# A helical minibinder for an Up-regulated in Daf-2 domain protein

The target is a eukaryotic Up-regulated in Daf-2 domain-containing protein, or possibly one domain of it. Its site is mostly helical, rich in alanine and other aliphatic residues, with some polar and charged side chains.

Target sequence: MKFTAALSAIALALATTCEAVTHRQAQVTVQNNTPNNILSISLVHKYSDNYKNEMQWPILHPGDGSWPLLTADYNTGITTTGRDWWLLTWYSEDLKTQYYTDPNNFRGVFDALDKVAPDAIQAVIGSAAALITSETGPVAAAAAAAAVALAKETTKYMFNSEGTDGFKQHILRSEDANAITNIIINGDGTVTFQSRSGTSSTVYTAKATKLE

The starting design is a 93-residue minibinder that meets this surface mainly through helices 2 and 3.

Starting sequence: SKVFDEIGEAFDMDEDQVQALEAVFELLNHKSPRVKKQAKKIGVGLMKVLLSRHPEAPEKFKKMFKAIIKILESGADVTYEEIVKAMEELLAQ

A model of the two together, with the target as the first chain:
């Protein structure tokens, strides 16, 4: 009696806790809606404070979407204060410009992008892009993997704080778990976030690189 | 190779980053001089970024990276196996 009642009370308490917040996953792609190749694409997603998802891609040709997709964890619920915050960075094909989403002109993103050895970064991106473009099979795969490894390293500590300063807010809702969210880089200086639940946009900013 | 797992631990790399670094070094065995030249640039660049981002990495690994960078920047025609052996010998000191 007492033991059975205690187990029932524990089970009820666990069920009640789960009703407040629902953990979900959505599939996310980055699309290049510009007339130019873009290189070394990095996407960071923060939710529930400092918890994040990230993915990188070596190159996107005009009209292409990224593969593989990012699986973005997020929370929904009646009492949730959960938020979805995004940062997207990439390089121009000539490597002279780095771009980043910049909804509020936050200098911290610019300063974080400066911390790493710029000449080494440009050498890896440039050499990897050359091999990806001209080669196939294991050579192209190794070059792509190297560009991804670099993009991970350059963004790894960019935003380790609990803050979301400089991030674009685009909230994922329950219906977004059943559809792909598209993050579309446009040639007009905007990035469009397109989910089943709704669409939002931000501007992106250019940072000159020290390419030789 | 086992040395790349040790490198991954020393520089806080995930498994995919370790595999990518090793795959780049495996291209040193490629028959095309152009592919080998680009592989050297990529390998040197990745090691320089890792050195810049990980000042806390063990000194013997940082010294080994600096020595391997000098070998690759010299233009020497080296194989994957020769680089791995050099890495292992430098770490054994």
């Amino acid at each position: 009696m007492k033991f059975t009642a205690a187990l029932s009370a524990i089970a009820l308490a666990l069920a009640t806790t789960c009703e407040a917040v629902t953990h979900r996953q959505a599939q996310v792609t980055v699309q290049n809606n510009t007339p130019n190749n873009i290189l070394s694409i990095s996407l960071v997603h923060k939710y529930s404070d400092n918890y994040k998802n990230e993915m990188q891609w070596p190159i996107l040709h005009p009209g292409d979407g990224s593969w593989p997709l990012l699986t973005a964890d997020y929370n929904t619920g009646i009492t949730t204060t959960g938020r979805d915050w995004w940062l997207l960075t990439w390089y121009s094909e000539d490597l002279k410009t780095q771009y980043y989403t910049d909804p509020n002109n936050f200098r911290g993103v610019f300063d974080a992008l400066d911390k790493v050895a710029p000449d080494a970064i440009q050498a890896v991106i440039g050499s990897a892009a050359a091999l990806i473009t001209s080669e196939t099979g294991p050579v192209a795969a190794a070059a792509a993997a190297a560009a991804v490894a670099l993009a991970k390293e350059t963004t790894k500590y960019m935003f380790n704080s609990e803050g979301t300063d400089g991030f674009k807010q685009h909230i994922l809702r329950s219906e977004d778990a059943n559809a792909i969210t598209n993050i579309i880089i446009n040639g007009d200086g905007t990035v469009t976030f397109q989910s089943r639940s709704g669409t939002s946009s931000t501007v992106y900013t250019a940072k000159a690189t020290k390419l030789e | 190779s086992k040395v790349f797992d040790e490198i991954g631990e020393a520089f806080d790399m995930d498994e995919d980053q370790v595999q990518a670094l090793e795959a780049v070094f495996e291209l040193l065995n490629h028959k095309s001089p152009r592919v080998k030249k680009q592989a050297k640039k990529i390998g040197v660049g990745l090691m320089k970024v890792l050195l810049s981002r990980h000042p806390e990495a063990p000194e013997k690994f940082k010294k080994m990276f600096k020595a391997i960078i000098k070998i690759l920047e010299s233009g020497a025609d080296v194989t994957y196996e020769e680089i791995v052996k050099a890495m292992e010998e430098l770490l054994a000191q």

All structures and binding effects here are model predictions, and experiments might disagree. Each candidate is made from the parent, the best design so far, and compared with it. Mutations are always in the binder, and every residue numbered above 100 belongs to the target.

## The middle of helix 3 and the polar contacts

Mutating glycine 45 to aspartate, midway along helix 3, is predicted to destabilize the complex, so the parent stays. Gly45 only grazes the target's Ala120 and Val124. Aspartate rests against both, but the binder's Gln38, Ile42 and Lys48 lose their packing on Ser127, Ala128 and Ala120, respectively. Probably there is little room here, and a carboxylate is poorly compensated for shedding water beside nonpolar groups.

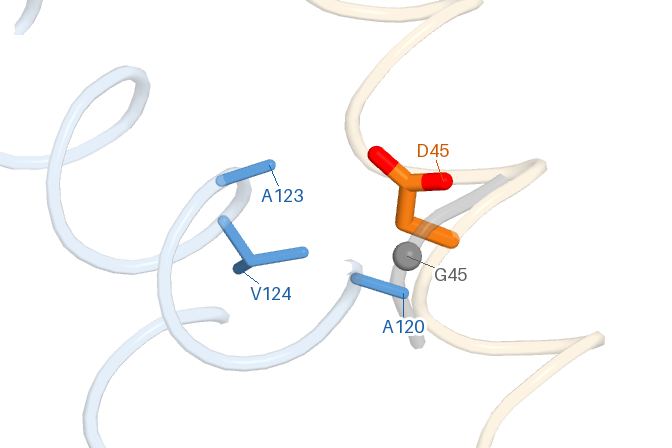
Glycine 45 to aspartate, with the old residue in gray, the new in orange and the target's Ala120, Ala123 and Val124 in blue. Here and below, any dashes link polar atoms that lie close in one sampled model; the text follows the consensus of the predictions, so the two can differ.

Aspartate 12 to asparagine, glutamine 17 to valine and leucine 50 to isoleucine together leave predicted stability about the same, and are not kept. Loop residue 12 loses its backbone hydrogen bond to the target's Lys156. On helix 2, Val17 packs against Ala149, Lys152 and Glu153 without glutamine's hydrogen bonds, while on helix 3, Ile50 lets go of Glu153. The contacts do not explain why these losses cost so little.

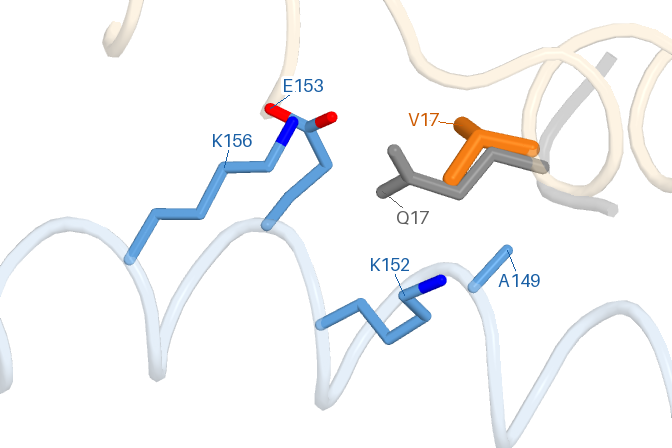
Glutamine 17 to valine, beside the target's Ala149, Lys152, Glu153 and Lys156.

## Along the face of helix 3

Changing arginine 53 to tryptophan, at the end of helix 3, makes no appreciable difference to the prediction, and arginine stays. The indole keeps the contacts with the target's Val116, Glu153 and Tyr157 and reaches Leu113 and Thr154. However, the binder's Val49 comes off Ala120, so accommodating the large ring may offset the gain.

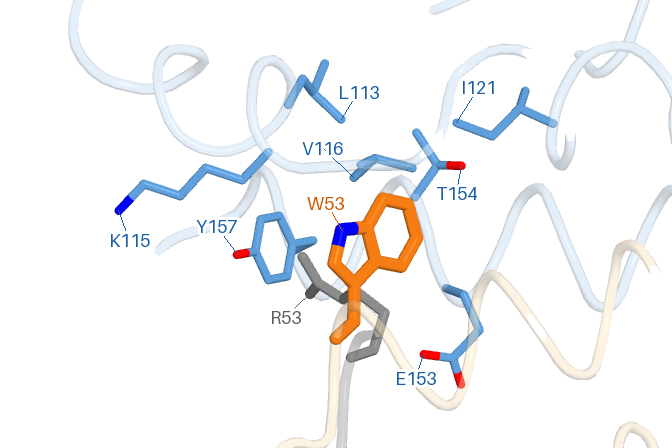
Arginine 53 to tryptophan, among target residues including Leu113, Val116, Glu153, Thr154 and Tyr157.

Next door, serine 52 to alanine is predicted to stabilize the complex, and this candidate becomes the parent. Serine merely brushes the target's Lys115 and Ala117, whereas alanine settles on Val116, and the binder's Val49 gains contact with Ile121. A methyl group likely suits this nonpolar spot better than a hydroxyl, and alanine also favors a helix.

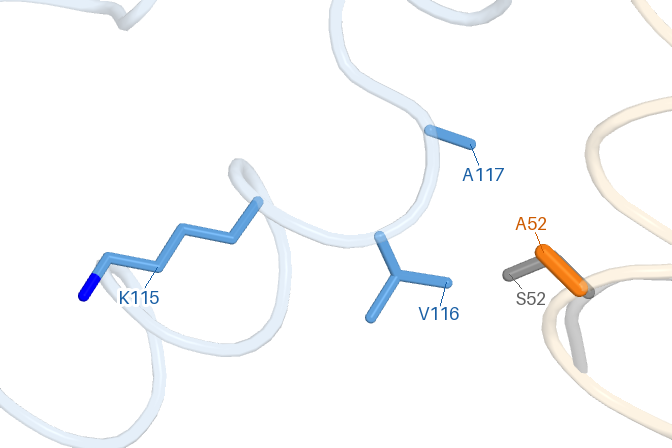
Serine 52 to alanine, beside the target's Lys115, Val116 and Ala117.

Isoleucine 42 to histidine is expected to destabilize the complex severely, and is dropped. In the parent, Ile42 sits in helix 3 against the target's Ser127 and Ala128. The variant cannot be placed reliably, so its contacts are unknown, but a flat, polar imidazole may fit badly where a branched hydrocarbon sits.

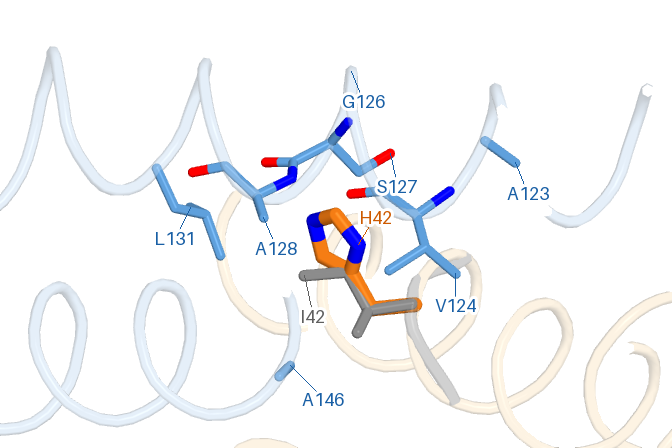
Isoleucine 42 to histidine, overlaid on the parent's pose near the target's Val124, Ser127, Ala128 and Leu131.

With arginine 53 to phenylalanine, the complex is predicted to be stabilized, and the mutation joins Ala52 in the parent. Arginine at this stage touches the target's Val116 and Tyr157; phenylalanine retains these and adds Leu113, Glu153 and Thr154. Tryptophan reaches the same residues, but the smaller ring costs no contact elsewhere. That may explain the difference, although the two candidates have different parents.

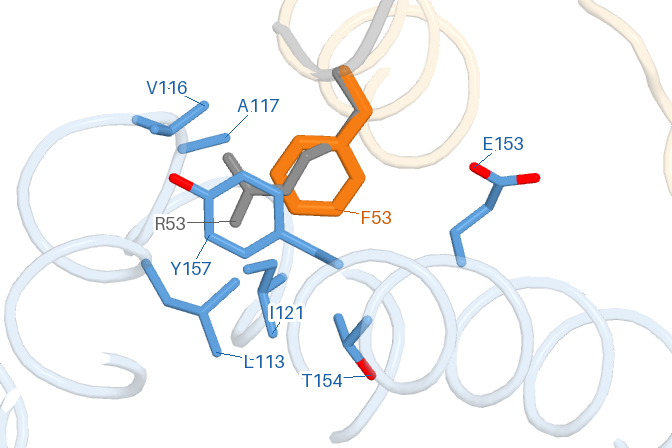
Arginine 53 to phenylalanine, among target residues including Leu113, Val116, Glu153, Thr154 and Tyr157.

## Helix 2, helix 3 and their adjoining loops

Combining histidine 30 to phenylalanine, glutamine 38 to proline and leucine 46 to glutamate is predicted to destabilize the complex greatly, so the parent stands. Its loop residue His30 skims the target's Val139, while on helix 3, Gln38 meets Ser127 and Leu131, and Leu46 covers Val124 and Leu150. No trustworthy arrangement emerges for the variant. Proline could disrupt the helix and glutamate could bury a charge, but neither is tested alone.

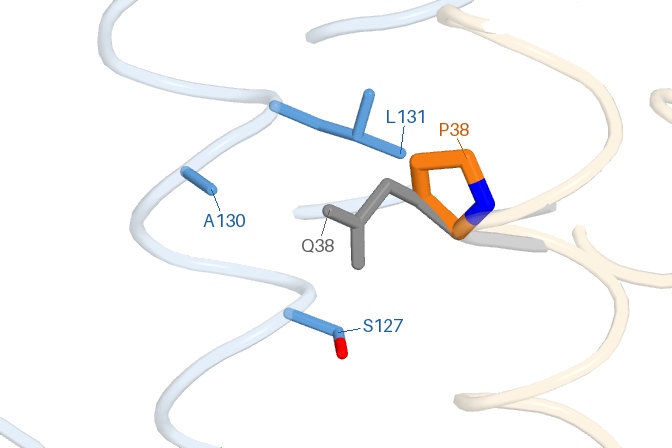
Glutamine 38 to proline, overlaid on the parent's pose beside the target's Ser127, Ala130 and Leu131.

Alanine 23 to isoleucine, leucine 27 to isoleucine and isoleucine 42 to alanine bring a large predicted destabilization and are discarded. Both helix 2 positions keep their target partners, Ala142 for residue 23, and Val139 and Ala142 for residue 27. Ala42, however, hardly reaches the target, and the binder's Gln38 loses its hydrogen bond to Ser127. Gains elsewhere, including a salt bridge from Asp16 to Lys152, do not compensate. Lost packing at 42 is a plausible cause, though not an isolated one.

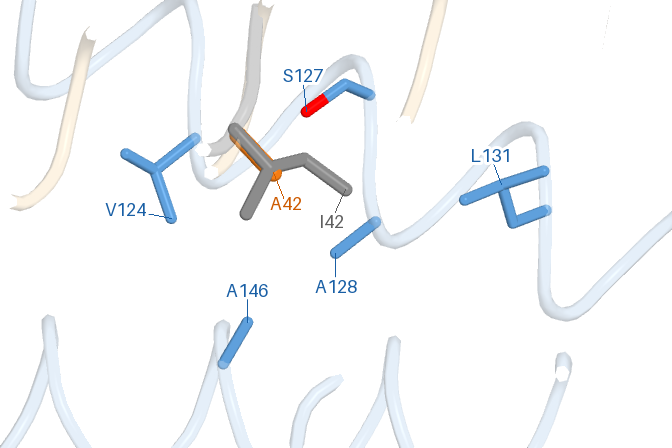
Isoleucine 42 to alanine, with the target's Val124, Ser127, Ala128, Leu131 and Ala146.

Early in helix 3, valine 35 to methionine is predicted to be roughly neutral, and valine is retained. Methionine holds on to the target's Glu135 and Val139 and extends to Leu131. The binder's Leu46 gains Ala146 while Gln38 loses packing on Ser127, which suggests that contact is mostly redistributed.

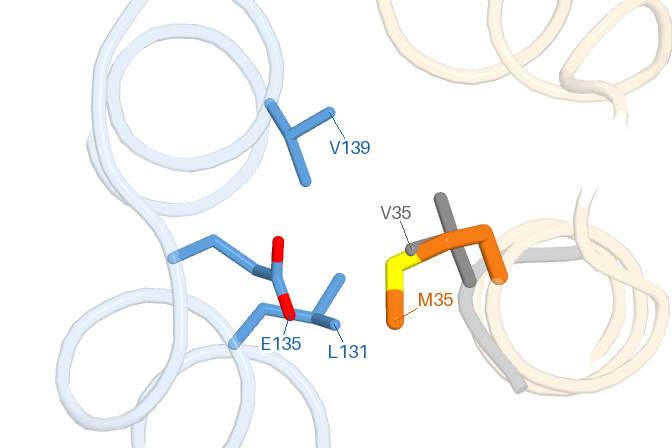
Valine 35 to methionine, beside the target's Leu131, Glu135 and Val139.

A candidate carrying valine 35 to tryptophan, phenylalanine 53 to tyrosine and histidine 54 to lysine is predicted to destabilize the complex sharply, and is set aside. It alters both ends of helix 3, including the following loop, where the parent's His54 hydrogen-bonds to the target's Glu153. Tryptophan may be too bulky beside Glu135 and Val139, or the new hydroxyl and charge may be unwelcome. The modelled placement is too uncertain to tell.

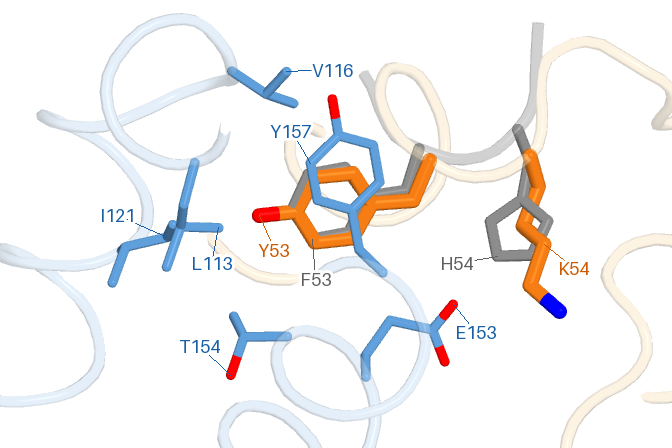
Phenylalanine 53 to tyrosine and histidine 54 to lysine, near target residues including Val116, Glu153 and Tyr157.

Alanine 52 to leucine destabilizes the modelled complex, so alanine remains. Leucine keeps the contact with the target's Val116 and adds Ala117, but the binder's Val49 loses Ile121, the contact that arrives with Ala52. A small residue here seems to let its neighbor sit closer to the target.

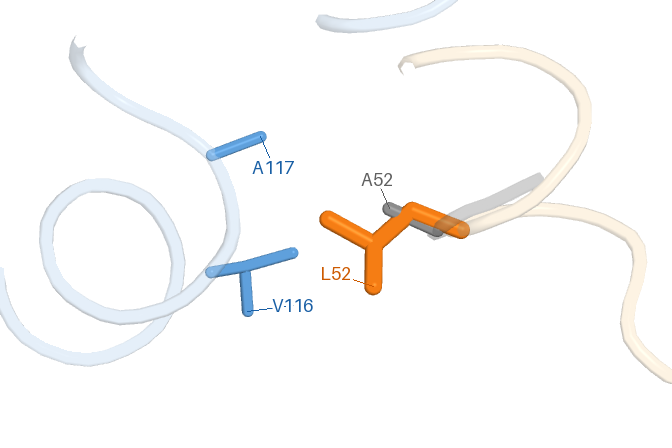
Alanine 52 to leucine, beside the target's Val116 and Ala117.

Together, alanine 20 to phenylalanine, valine 24 to methionine and leucine 50 to asparagine are predicted to destabilize the complex, and none is kept. On helix 2, Phe20 spreads from the target's Ala145 to Ala149, and Met24 packs on Ala142 and Ala146, which valine scarcely reaches. Yet the binder's Gln17 loses its hold on Ala149 and Lys152, and Asn50 leaves Glu153. Added bulk against these alanines may displace Gln17, though the polar residue at 50 could also contribute.

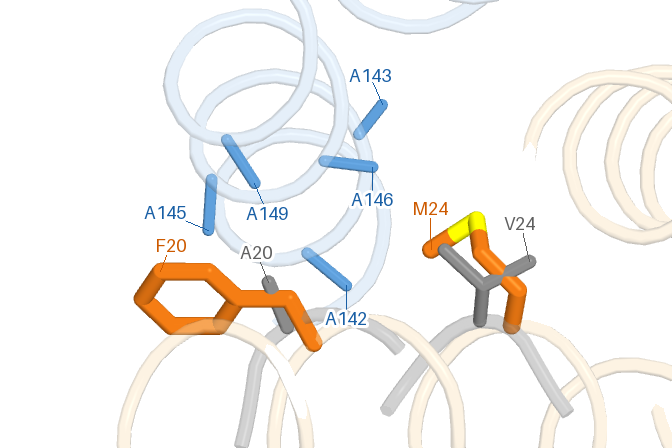
Alanine 20 to phenylalanine and valine 24 to methionine, with the target's Ala142, Ala143, Ala145, Ala146 and Ala149.

For alanine 23 to glycine, isoleucine 42 to leucine and histidine 54 to tyrosine, the prediction is a less stable complex, and the parent is unchanged. Gly23 nearly loses the target's Ala142. Leu42 adds Val124, Ala143 and Ala146 to isoleucine's partners, and Tyr54 hydrogen-bonds to Lys156 as well as Glu153. Wider contact need not mean a better fit: glycine may loosen helix 2, or leucine's shape may suit the site less well.

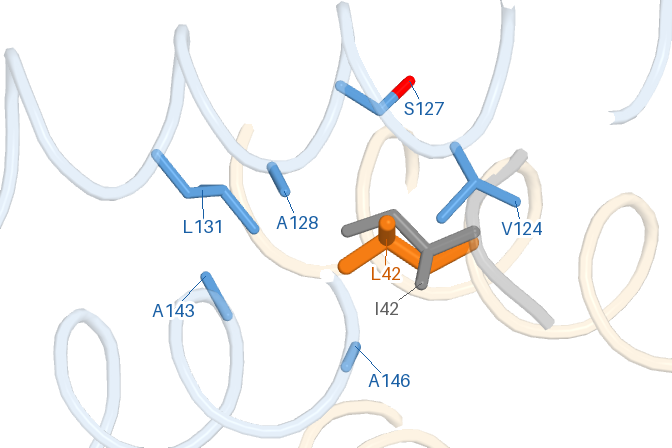
Isoleucine 42 to leucine, among target residues including Val124, Ser127, Ala128, Ala143 and Ala146.

## Helix 3 and the target surface from Val116 to Leu131

Aspartate 16 to asparagine, glutamine 38 to leucine and phenylalanine 53 to leucine are jointly predicted to stabilize the complex, and all pass into the parent. Residue 16, on helix 2, goes from a glancing contact with the target's Lys152 to no consistent contact, and Gln17 also stops packing on that lysine. Leu38 gives up the hydrogen bond to Ser127 but still lies against Ser127 and Leu131. Leu53 keeps Val116, Glu153 and Tyr157 while releasing Leu113 and Thr154. These losses do not explain the gain. Leucine's helix preference or a better nonpolar match to Leu131 might, but no single mutation can take the credit.

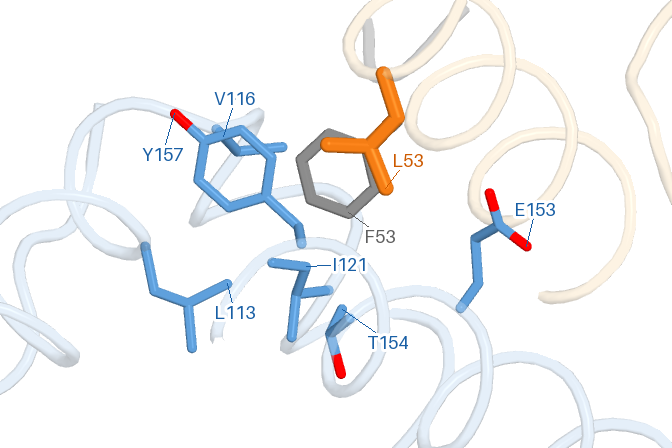
Phenylalanine 53 to leucine, among target residues including Leu113, Val116, Glu153, Thr154 and Tyr157.

Introducing isoleucine 42 to leucine, glycine 45 to tryptophan and histidine 54 to methionine is expected to destabilize the complex heavily, and the candidate goes no further. Its position on the target is unresolved. Tryptophan probably cannot fit where glycine faces the target's Ala120 and Val124, in keeping with the aspartate result. Methionine also cannot replace histidine's side-chain hydrogen bonding, and Leu42 may add its own cost.

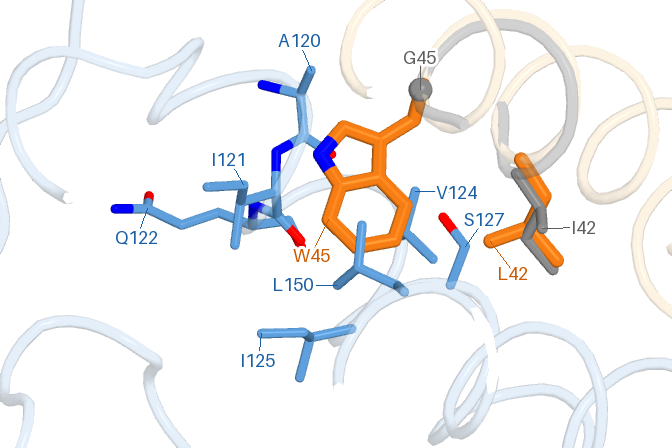
Isoleucine 42 to leucine and glycine 45 to tryptophan, overlaid on the parent's pose near the target's Ala120, Ile121, Val124 and Ser127.

On its own, isoleucine 42 to valine is predicted to destabilize the complex strongly, so isoleucine stays. Valine still touches the target's Ser127 and Ala128. Elsewhere, the binder's Val35 gains Leu131 and Leu46 gains Ala146, while Leu53 loses Val116. Removing one carbon may shift how the helix sits, but the contacts do not account for so large an effect.

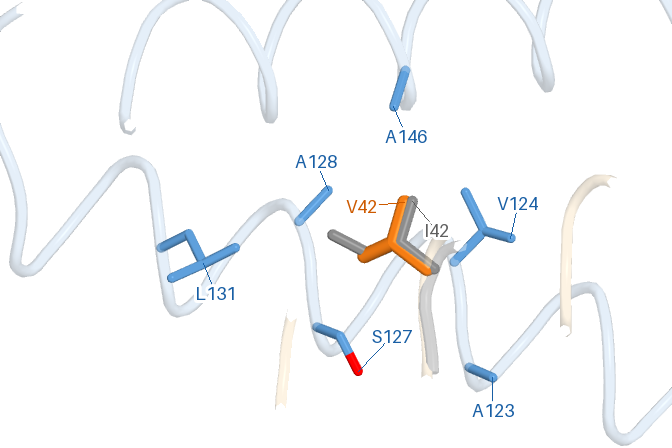
Isoleucine 42 to valine, among target residues including Val124, Ser127, Ala128 and Leu131.

## The interface as a whole

The best design carries Asn16, Leu38, Ala52 and Leu53. Its complex is predicted to be far more stable than the starting one, and its interface is modelled with confidence.

Final sequence: SKVFDEIGEAFDMDENQVQALEAVFELLNHKSPRVKKLAKKIGVGLMKVLLALHPEAPEKFKKMFKAIIKILESGADVTYEEIVKAMEELLAQ

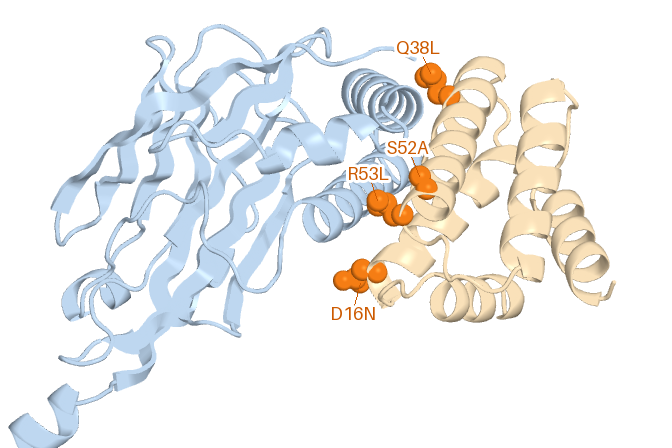
The final complex, with the target in pale blue, the binder in pale orange and side chains that differ from the start as orange spheres.

The predictions favor a largely aliphatic face on helix 3. Ile42, against the target's Ser127 and Ala128, looks especially demanding, since every candidate replacing it fares worse. Leu38, Leu46 and Val49 continue that face over the target's Leu131, Val124, Leu150 and Ile121. Small residues are preferred at 45 (glycine) and 52 (alanine). Position 53 suits a hydrophobic side chain near Val116 and Tyr157: phenylalanine helps alone, leucine serves in combination, and tryptophan brings no gain.

On helix 2, the favored design keeps Ala20 and Ala23 against target alanines, and Leu27 joins helix 3's Val35 at Val139. Polar contacts border this core, with salt bridges from the binder's Asp14 to Lys152 and Arg34 to Glu135, neither tested by mutation, and hydrogen bonds from Gln17 and His54 to Glu153. Gln17 appears replaceable.

The predictions argue against charge at 45 and extra bulk at 52. Less directly, since the evidence comes from combined mutations, they discourage proline within helix 3, charge at 46 and large side chains facing the target's alanines. Above all, they favor side chains that fit without pushing their neighbors off the target.